# A nanobody against a DUF2007 domain-containing protein

Target, a DUF2007 domain-containing protein from Caproiciproducens galactitolivorans: MEPWSRSEVYVGYSNSTFQDICSLFEVNKIAYDYHVENQFSGMGRMQDRMAVTRENPDFENLYTIYVAKPDLKQAKRILEQANIQ

Starting binder, a 125-residue nanobody: EVQLLESGGGLVQPGGSLRLSCAASGRTFSINLIGWFRQAPGKGREFVATILRNSGNTYYGDSVKGRFTISRDNSKNTAYLQMNSLRAEDTAVYYCAAIELPMGSSGPGAPKAYWGQGTQVTVSS

The two are predicted to dock like this:
């Protein structure tokens, strides 16, 4: 999916919310892409990364989900109906 | 791999009720969604209802909102579909479906759908 033809529909740190959204889009046949960025991967030593992760487990990964721009309204409606926001 | 077993279908009069069950077995820990679809003769498969594993939130197709309720029993890996105020147009084979969403440190792997064999629901006077 081309970056100029897509919109972010979710950005957050919750793995469980990320999984729920992906599953909803699968069952509703909404095309989506995602990106997962480890917030601690740029730290130098492995010991430091492990320590930061232990102290900040809720912020280890940033999850982004994209949909095609024409699908954005439908995608947001699905999430609202499923009480995800 | 996951196996799904549906039960509870049958013949019912208009306005009646049925309760469908879908028992999941096998490697169920990566199943994130269990849901129901239906297929009437000569038509495509239609989404009915889903329940999400993590939140427990539910989502319904427009044609069944207010009449159908999906629920789950996590201890038995079973989802239930309570169908009330049934109409002739609800006549279909009802399929249980599950979405496996494997999650690694880099995010989800390819999603995989599992389907039951279906159970017939017939609404006729």
């Amino acid at each position: 999916m081309e970056p100029w033809s897509r919109s972010e529909v979710y950005v957050g740190y919750s793995n469980s919310t990320f999984q729920d959204i992906c599953s909803l889009f699968e069952v509703n046949k909404i095309a989506y892409d995602y990106h997962v960025e480890n917030q601690f991967s740029g730290m130098g030593r492995m010991q430091d990364r492990m320590a930061v992760t232990r102290e900040n487990p809720d912020f280890e990964n940033l999850y982004t989900i994209y949909v095609a721009k024409p699908d954005l309204k439908q995608a947001k409606r699905i999430l609202e109906q499923a009480n995800i926001q | 791999e996951v196996q799904l077993l549906e039960s509870g279908g049958g013949l019912v009069q208009p306005g009646g009720s049925l309760r469908l069950s879908c028992a999941a077995s096998g490697r169920t820990f990566s199943i994130n969604l269990i849901g129901w679809f239906r297929q009437a003769p000569g038509k495509g498969r239609e989404f009915v209802a889903t329940i999400l594993r993590n939140s427990g939130n539910t989502y319904y197709g427009d044609s069944v909102k207010g009449r159908f309720t999906i629920s789950r029993d996590n201890s038995k890996n079973t989802a239930y579909l309570q169908m009330n105020s049934l109409r002739a147009e609800d006549t279909a084979v009802y399929y249980c479906a599950a979405i496996e969403l494997p999650m690694g440190s880099s995010g989800p792997g390819a999603p995989k759908a599992y389907w039951g064999q279906g159970t017939q629901v017939t609404v006729s006077s």

Nothing was measured, and all structures and effects on binding were computed predictions. Residues are numbered sequentially along each chain, not by an antibody scheme.

The site centred on the target helix spanning S16 to N28, flanked by the strand carrying Y34 and the segment from I78 to I84. The binder's CDR1 loop lay against target Q19, D20, S23 and V27, and its framework also covered V27. CDR2 reached from target D20 and L24 to A82 and N83, while CDR3 met target F18, Q19, E26 and Y34. Each mutant was made from, and compared with, the baseline, meaning the best design up to that point.

## CDR2 around target D20 and A82

The first mutant combined L52Y, N54D, S55T and N57H. Binder L52 had rested on target D20 and L24, binder N54 and S55 had hydrogen-bonded to D20, and binder N57 to the backbone of target A82 and N83. Predicted binding suffered, and the starting design was kept. No reliable pose emerged. Repulsion between binder D54 and target D20 was plausible, but no substitution could be singled out.

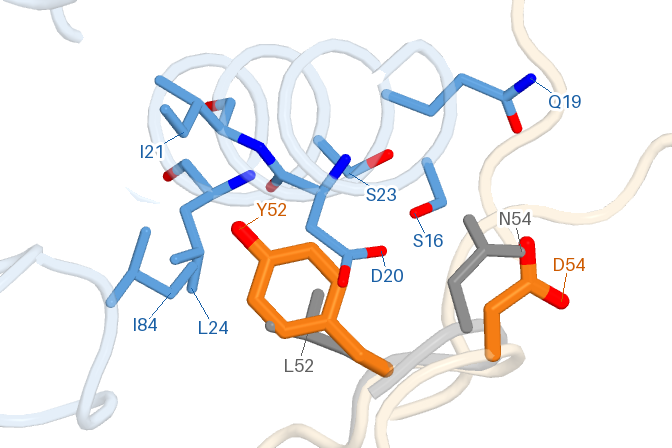
L52Y and N54D laid onto the earlier pose near target S16, D20 and L24, with old side chains gray, new ones orange and target residues blue. Each close-up shows one of several predicted models, with close polar atoms joined by dashes; the description keeps to bonds found in a majority of the models.

N57R alone replaced the asparagine bonded to the backbone of target A82 and N83. It weakened the modelled interaction and was dropped. The binder could not be placed with confidence, and in this setting the long arginine may have been a poor substitute for a short amide.

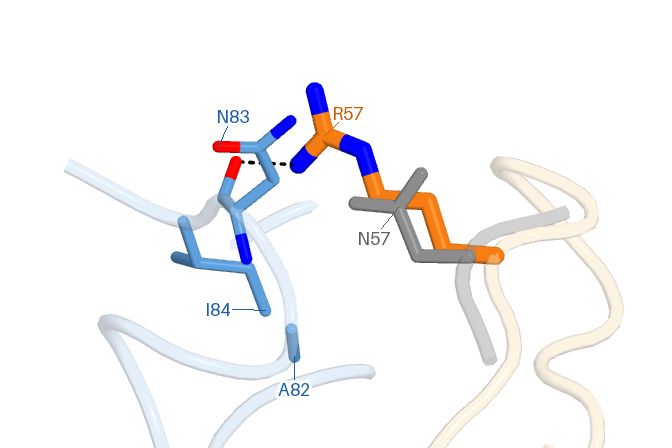
N57R beside target A82, N83 and I84.

## The loops around target F18, Q19 and Y34

S106G and G109A altered two CDR3 residues, of which the first had grazed target Y34 and the second had no lasting contact. The pair was predicted to be beneficial and entered the baseline. The contacts were unchanged and did not explain the gain, although an effect on loop shape was possible.

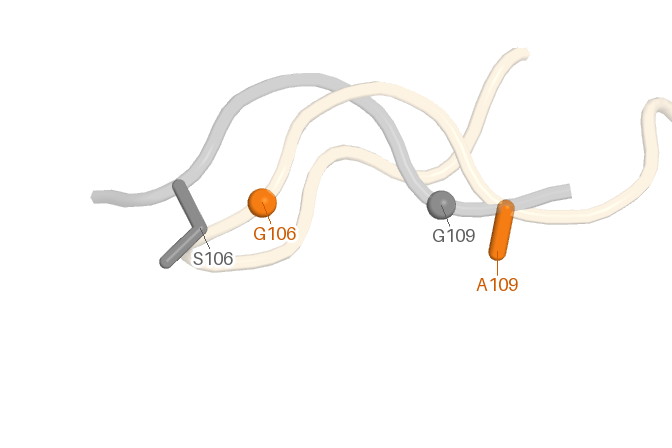
S106G and G109A, with no target residue near enough to be drawn.

N54R and M103F changed an asparagine lying against target S16 and hydrogen-bonded to D20, and a methionine lying on target F18 and Q19. In the prediction they appeared to compromise binding severely, and neither was kept. Without a dependable pose, the loss could not be assigned to either larger side chain.

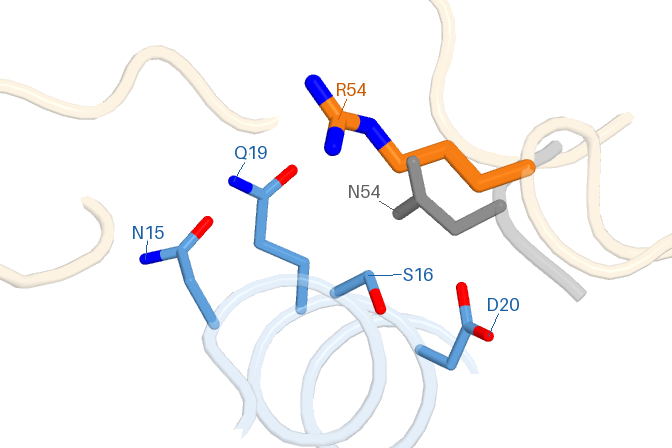
N54R near target N15, S16, Q19 and D20.

I99L was paired with P108G. Binder I99 had touched target E26 and V27, while binder P108 had covered target F18, C22 and Y34 and hydrogen-bonded to Y34 through its backbone. This mutant was predicted to bind less tightly than the baseline. Binder L99 shifted to target S23 and E26, and binder Y59 gained a hydrogen bond to target N28, but G108 made no stable contact. Uncovering the hydrophobic patch beneath the proline was a possible cost.

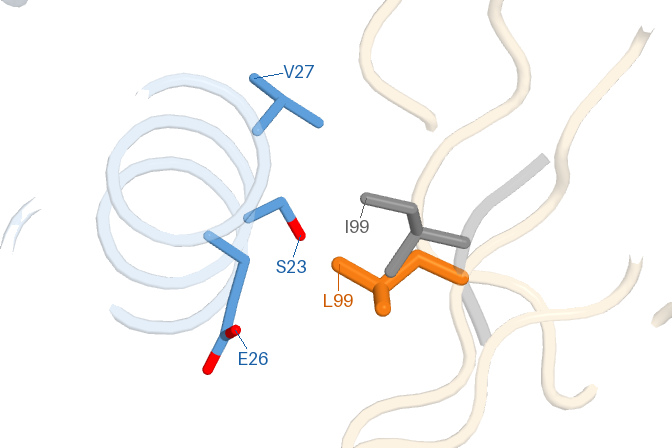
I99L beside target S23, E26 and V27.

P108R alone exchanged the proline on target F18, C22 and Y34 for a long, charged side chain. Computed binding suffered, so the proline stayed. The arginine only brushed target Y32 and Y34, and new hydrogen bonds from binder N54 to target Q19 and binder Y59 to target N28 did not compensate. The patch had probably lost nonpolar cover that nothing else supplied.

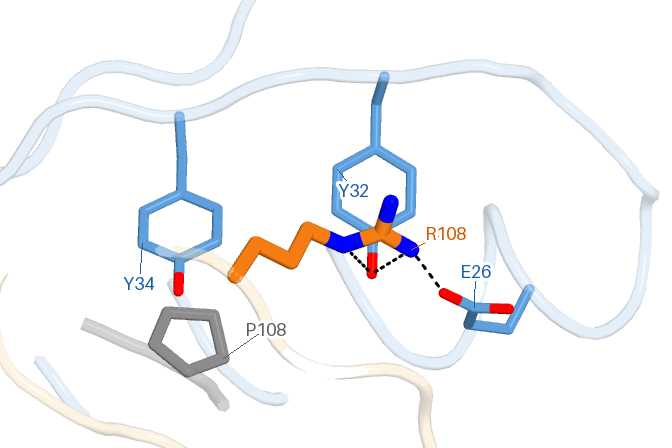
P108R near target E26, Y32 and Y34, with the old binder laid onto the new pose.

The next mutant carried N57R, P102D, P108R and P111A. Binder N57 had bonded to target A82 and N83, and of the three prolines, P102 had no regular partner, P108 covered the F18 patch and P111 met target E26. The set greatly weakened the predicted interaction and was discarded. Its pose was uncertain. Two of the substitutions had already been unfavorable singly, and removing three prolines may also have loosened CDR3.

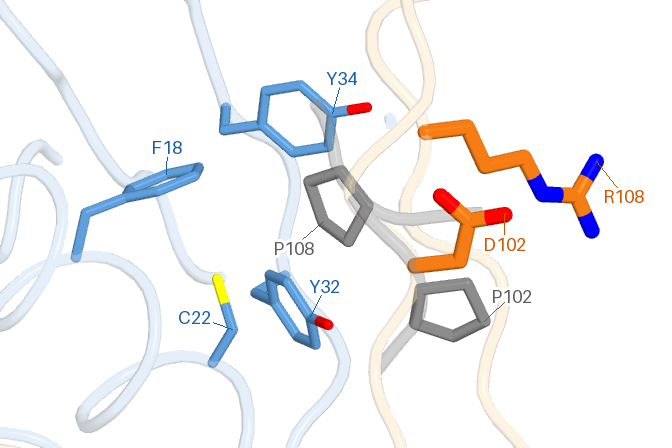
P108R and P102D laid onto the earlier pose, near target F18, C22, Y32 and Y34.

M103F was then made alone, replacing the methionine on target F18 and Q19. For modelled binding it was detrimental, and the baseline stood. The phenylalanine touched the same two residues, so the contacts offered no explanation.

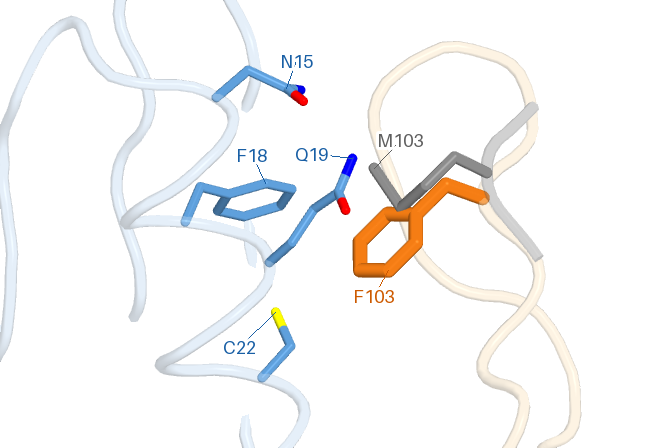
M103F beside target N15, F18, Q19 and C22.

G107Y and P108L replaced a glycine that had skimmed target Y34 and the proline on target F18, C22 and Y34. They appeared to compromise predicted binding and were not retained. The tyrosine settled against Y34 and the leucine kept all the proline's contacts, leaving the loss unexplained at the interface. The loop may have favored the backbone geometry of glycine and proline.

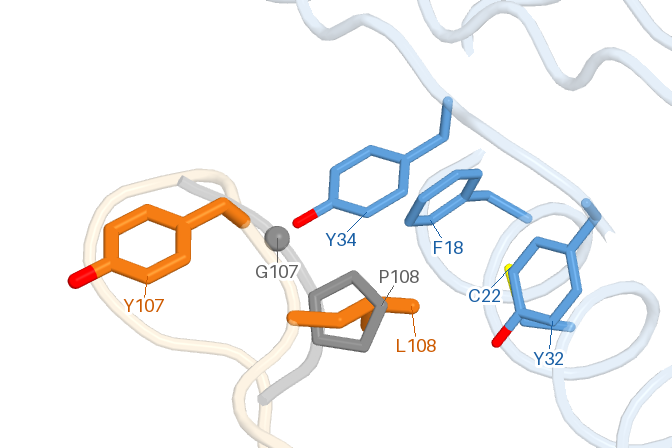
P108L and G107Y near target F18, C22, Y32 and Y34.

## CDR3 near target V27 and Y34

A113W put a large aromatic side chain where alanine had made no sustained contact. The mutant was predicted to bind more tightly and became the baseline. The tryptophan lay against target V27, probably burying nonpolar surface beyond the reach of alanine. Hydrogen bonds also formed from the binder's N54 backbone to target D20 and from binder Y59 to target N28, while binder L101 left target Q19.

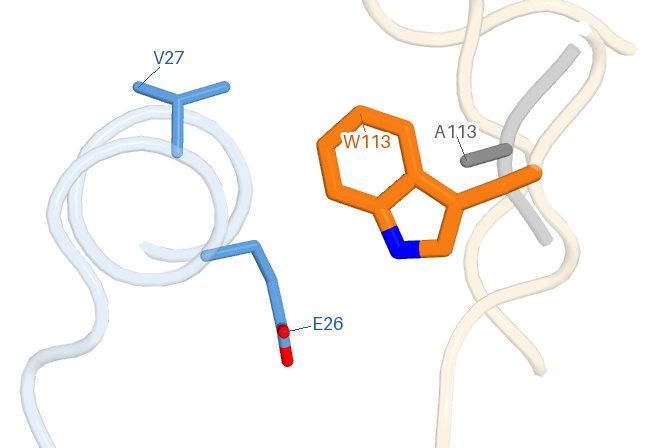
A113W beside target E26 and V27.

P108I replaced a proline that, in this baseline, rested only on target Y34. Predicted binding was essentially unaffected, and the proline was kept. The isoleucine reached target F18, C22 and Y34 and bonded to Y34 through its backbone, while binder L101 and W113 picked up target S23 and E26, respectively. Additional contacts thus did not ensure a better design.

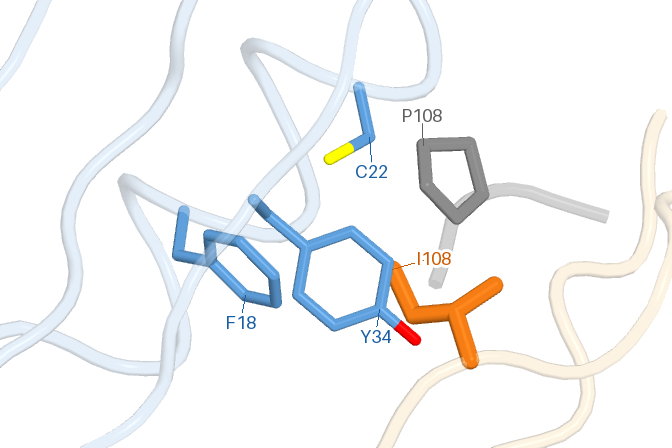
P108I near target F18, C22 and Y34, with the old binder laid onto the new pose.

## CDR2 over target D20 and L24

L52N exchanged the leucine on target D20 and L24 for a polar residue of similar size. It sharply weakened the computed interaction and was rejected. No trustworthy pose remained, suggesting that nonpolar contact with L24 helped seat CDR2 on the helix.

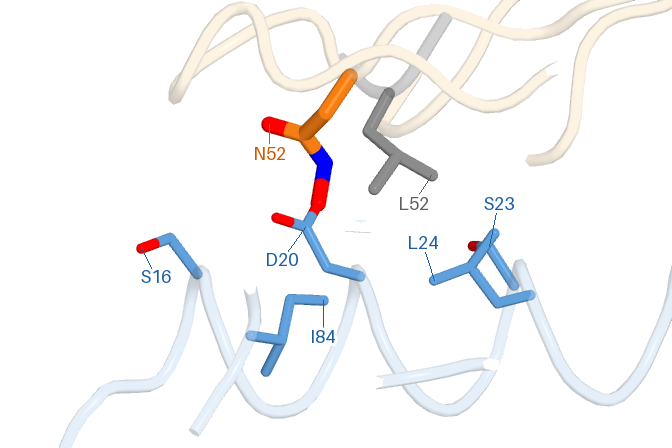
L52N near target D20, S23, L24 and I84.

L52G, N54H, N57L and P108Y were made together. The original residues had met, in order, target D20 and L24, S16 and D20, the A82 and N83 backbone, and Y34. The combination was strongly detrimental to predicted binding and was dropped. Binder L57 found target L24, A82 and I84, and binder Y108 stayed on target Y34. However, binder G52 scarcely reached target D20, binder H54 had no steady partner, and binder S55 lost its backbone bond to D20. A loosened hold around D20 was the likely cause.

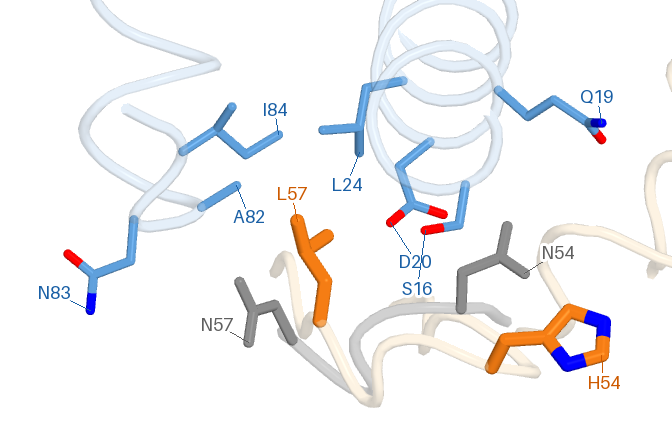
N57L and N54H near target S16, D20, L24, A82 and I84.

L52Q placed a longer amide at the leucine that covered target D20 and L24. It appeared to compromise modelled binding severely, and the leucine remained. Again the binder had no well-defined placement. The similar results with two amide lengths pointed to a need for nonpolar character more than for reach.

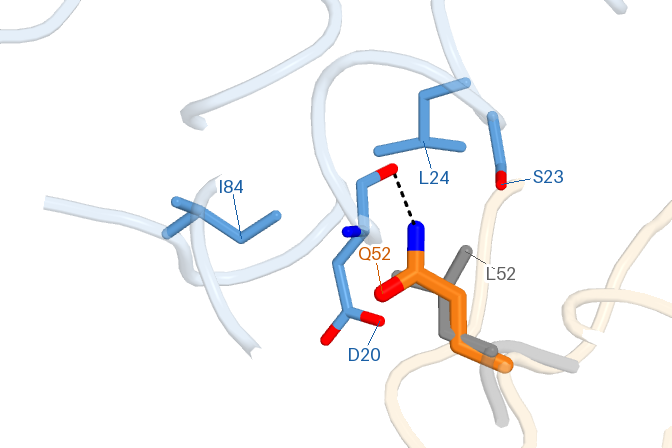
L52Q near target D20, S23, L24 and I84.

## CDR3 along the target strand

M103F and P108R were combined in a baseline where the methionine touched target F18 and the proline touched target Y34. The double mutant was predicted to bind more tightly, and both substitutions were carried forward. Binder F103 spread over target F18, Q19, C22 and Y34, and binder R108 formed a salt bridge with target D33. The binder's G104 backbone bonded to target Y34, and its L101 met target S23 and E26.

Each substitution had been unfavorable alone. The phenylalanine may have taken over the hydrophobic patch once the proline left, freeing the arginine to pair with an acid. The single mutants had lacked W113, however, so that background may also have mattered.

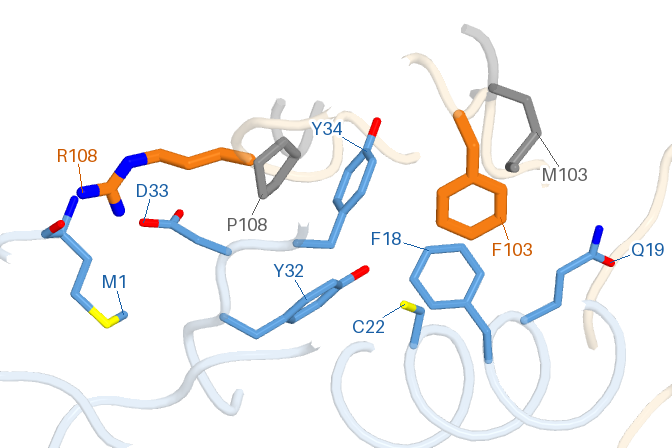
P108R and M103F near target F18, Q19, C22, D33 and Y34.

## Both flanks of the central helix

N57R, N54R, I99L and P102E came next. Binder N57 had bonded to the backbone of target A82 and N83, and binder N54 to target S16 and D20. Binder I99 had only grazed target S23, E26 and V27, as binder P102 had target Y34. Predicted binding improved, and all four joined the baseline.

Binder R57 formed a salt bridge with target D20 and lay on I84, while binder R54 hydrogen-bonded to target Q19. Binder L99 met target S23 and E26, and E102 had no stable partner. Binder R108 now paired with target E26 and, along with the A109 backbone, engaged target Y32, although binder L33 and F37 left target V27. Charge pairing plausibly contributed, but no substitution was isolated here, and N57R alone had been unfavorable in the starting design.

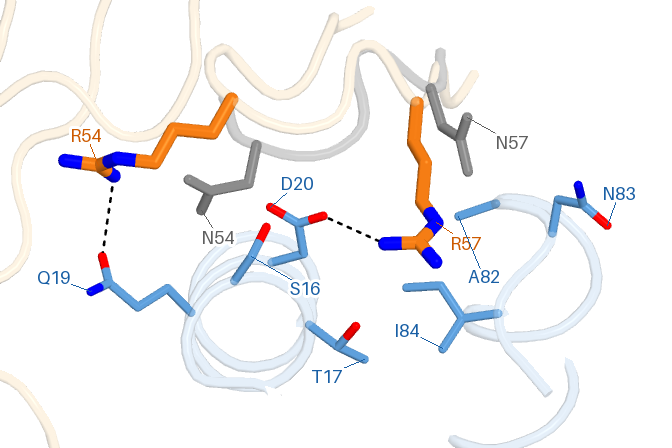
N57R and N54R near target Q19, D20, A82, N83 and I84.

L33Y and F103Y replaced a CDR1 leucine on target S23 and the phenylalanine on target F18, Q19, C22 and Y34. They greatly weakened the predicted interaction and were discarded. Binder Y33 moved to target V27 and binder Y103 kept the same partners, but the hydrogen bonds from binder N32 to target Q19 and binder A109 to target Y32 disappeared. Either extra bulk at position 33 or a hydroxyl on the hydrophobic patch could have been responsible.

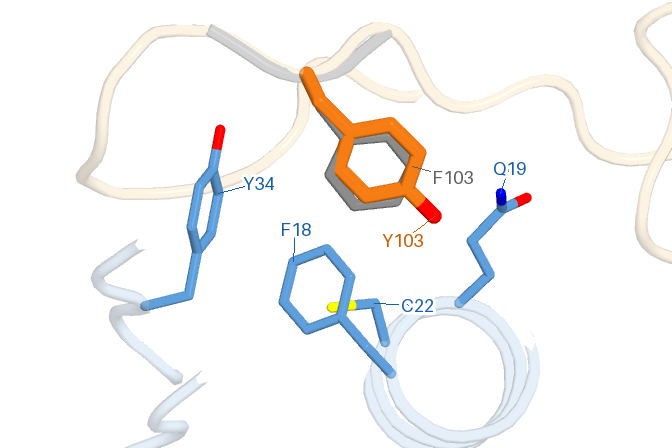
F103Y beside target F18, Q19, C22 and Y34.

R54I, R57L, L99G and F103A changed the arginines bonded to target Q19 and D20, the leucine on target S23 and E26, and the ring on the F18 patch. This mutant was expected to bind far less tightly than the baseline, which stood. No credible pose was obtained. The simultaneous removal of polar pairing and nonpolar bulk was the probable reason, though their shares were unknown.

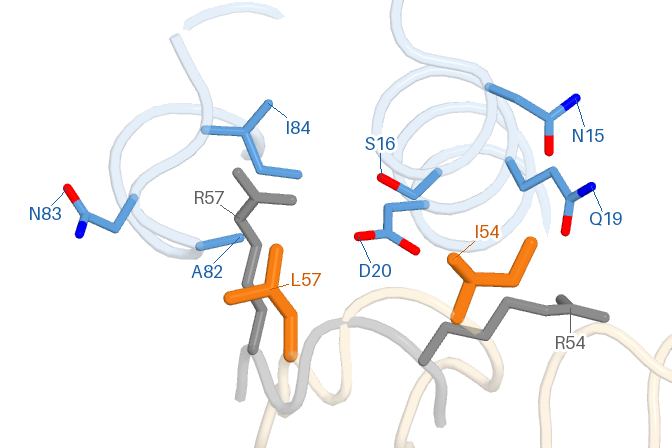
R57L and R54I near target S16, Q19, D20 and I84.

T58E and G106S altered peripheral residues, the threonine having brushed target Q81 and A82 and the glycine target Y34. Computed binding was about the same, and neither was adopted. Binder E58 remained marginal, binder S106 skimmed target Y34 and H35, and a backbone hydrogen bond joined binder S105 to target V36. Both new side chains probably lay too far out to matter much.

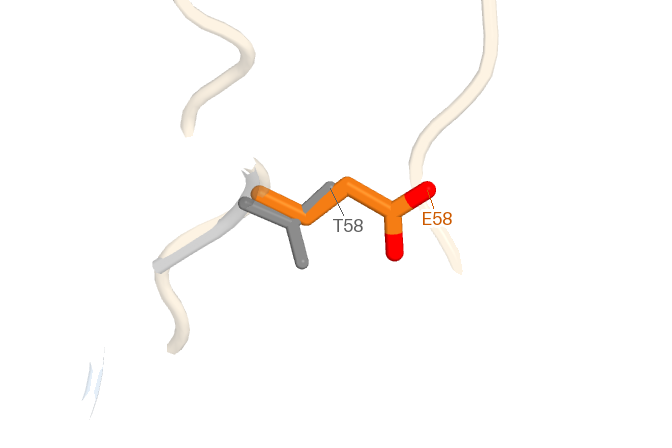
T58E, with no target residue near enough to be drawn.

## The complete interface

Best design overall: EVQLLESGGGLVQPGGSLRLSCAASGRTFSINLIGWFRQAPGKGREFVATILRRSGRTYYGDSVKGRFTISRDNSKNTAYLQMNSLRAEDTAVYYCAALELEFGSGGRAAPKWYWGQGTQVTVSS

This design carried N54R, N57R, I99L, P102E, M103F, S106G, P108R, G109A and A113W. It was predicted to bind far better than the starting nanobody, with a confidently modelled interface.

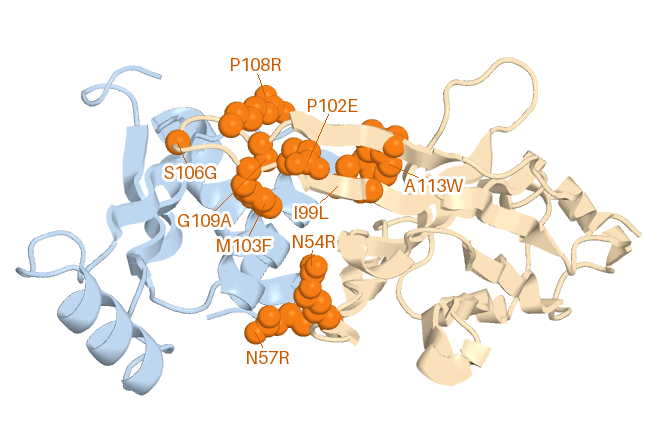
The whole final complex, with the target pale blue, the binder pale orange and side chains that differ from the start as orange spheres.

The predictions favored nonpolar cover along the target's central helix. The clearest case was leucine at binder position 52, over target D20 and L24, and tryptophan at 113 was the only substitution to help alone, although its contact with target V27 was not a steady feature of the final model. The patch formed by target F18, C22 and Y34 suited a hydrophobic partner, first binder P108 and later F103. Binder L99 and L101 covered target S23 and E26, while binder Y59, never varied, lay on target L24, N28, I78 and Q81.

Around this core, the predictions favored arginines at binder positions 57 and 108 facing target D20 and E26, a hydrogen-bonding side chain at 54, and a CDR3 backbone able to bond to target Y32 and Y34. The arginines were favorable only in particular combinations. The predictions argued against amides at binder position 52, tyrosines at 33 and 103 together, and uncovering the F18 patch without another nonpolar group to fill it.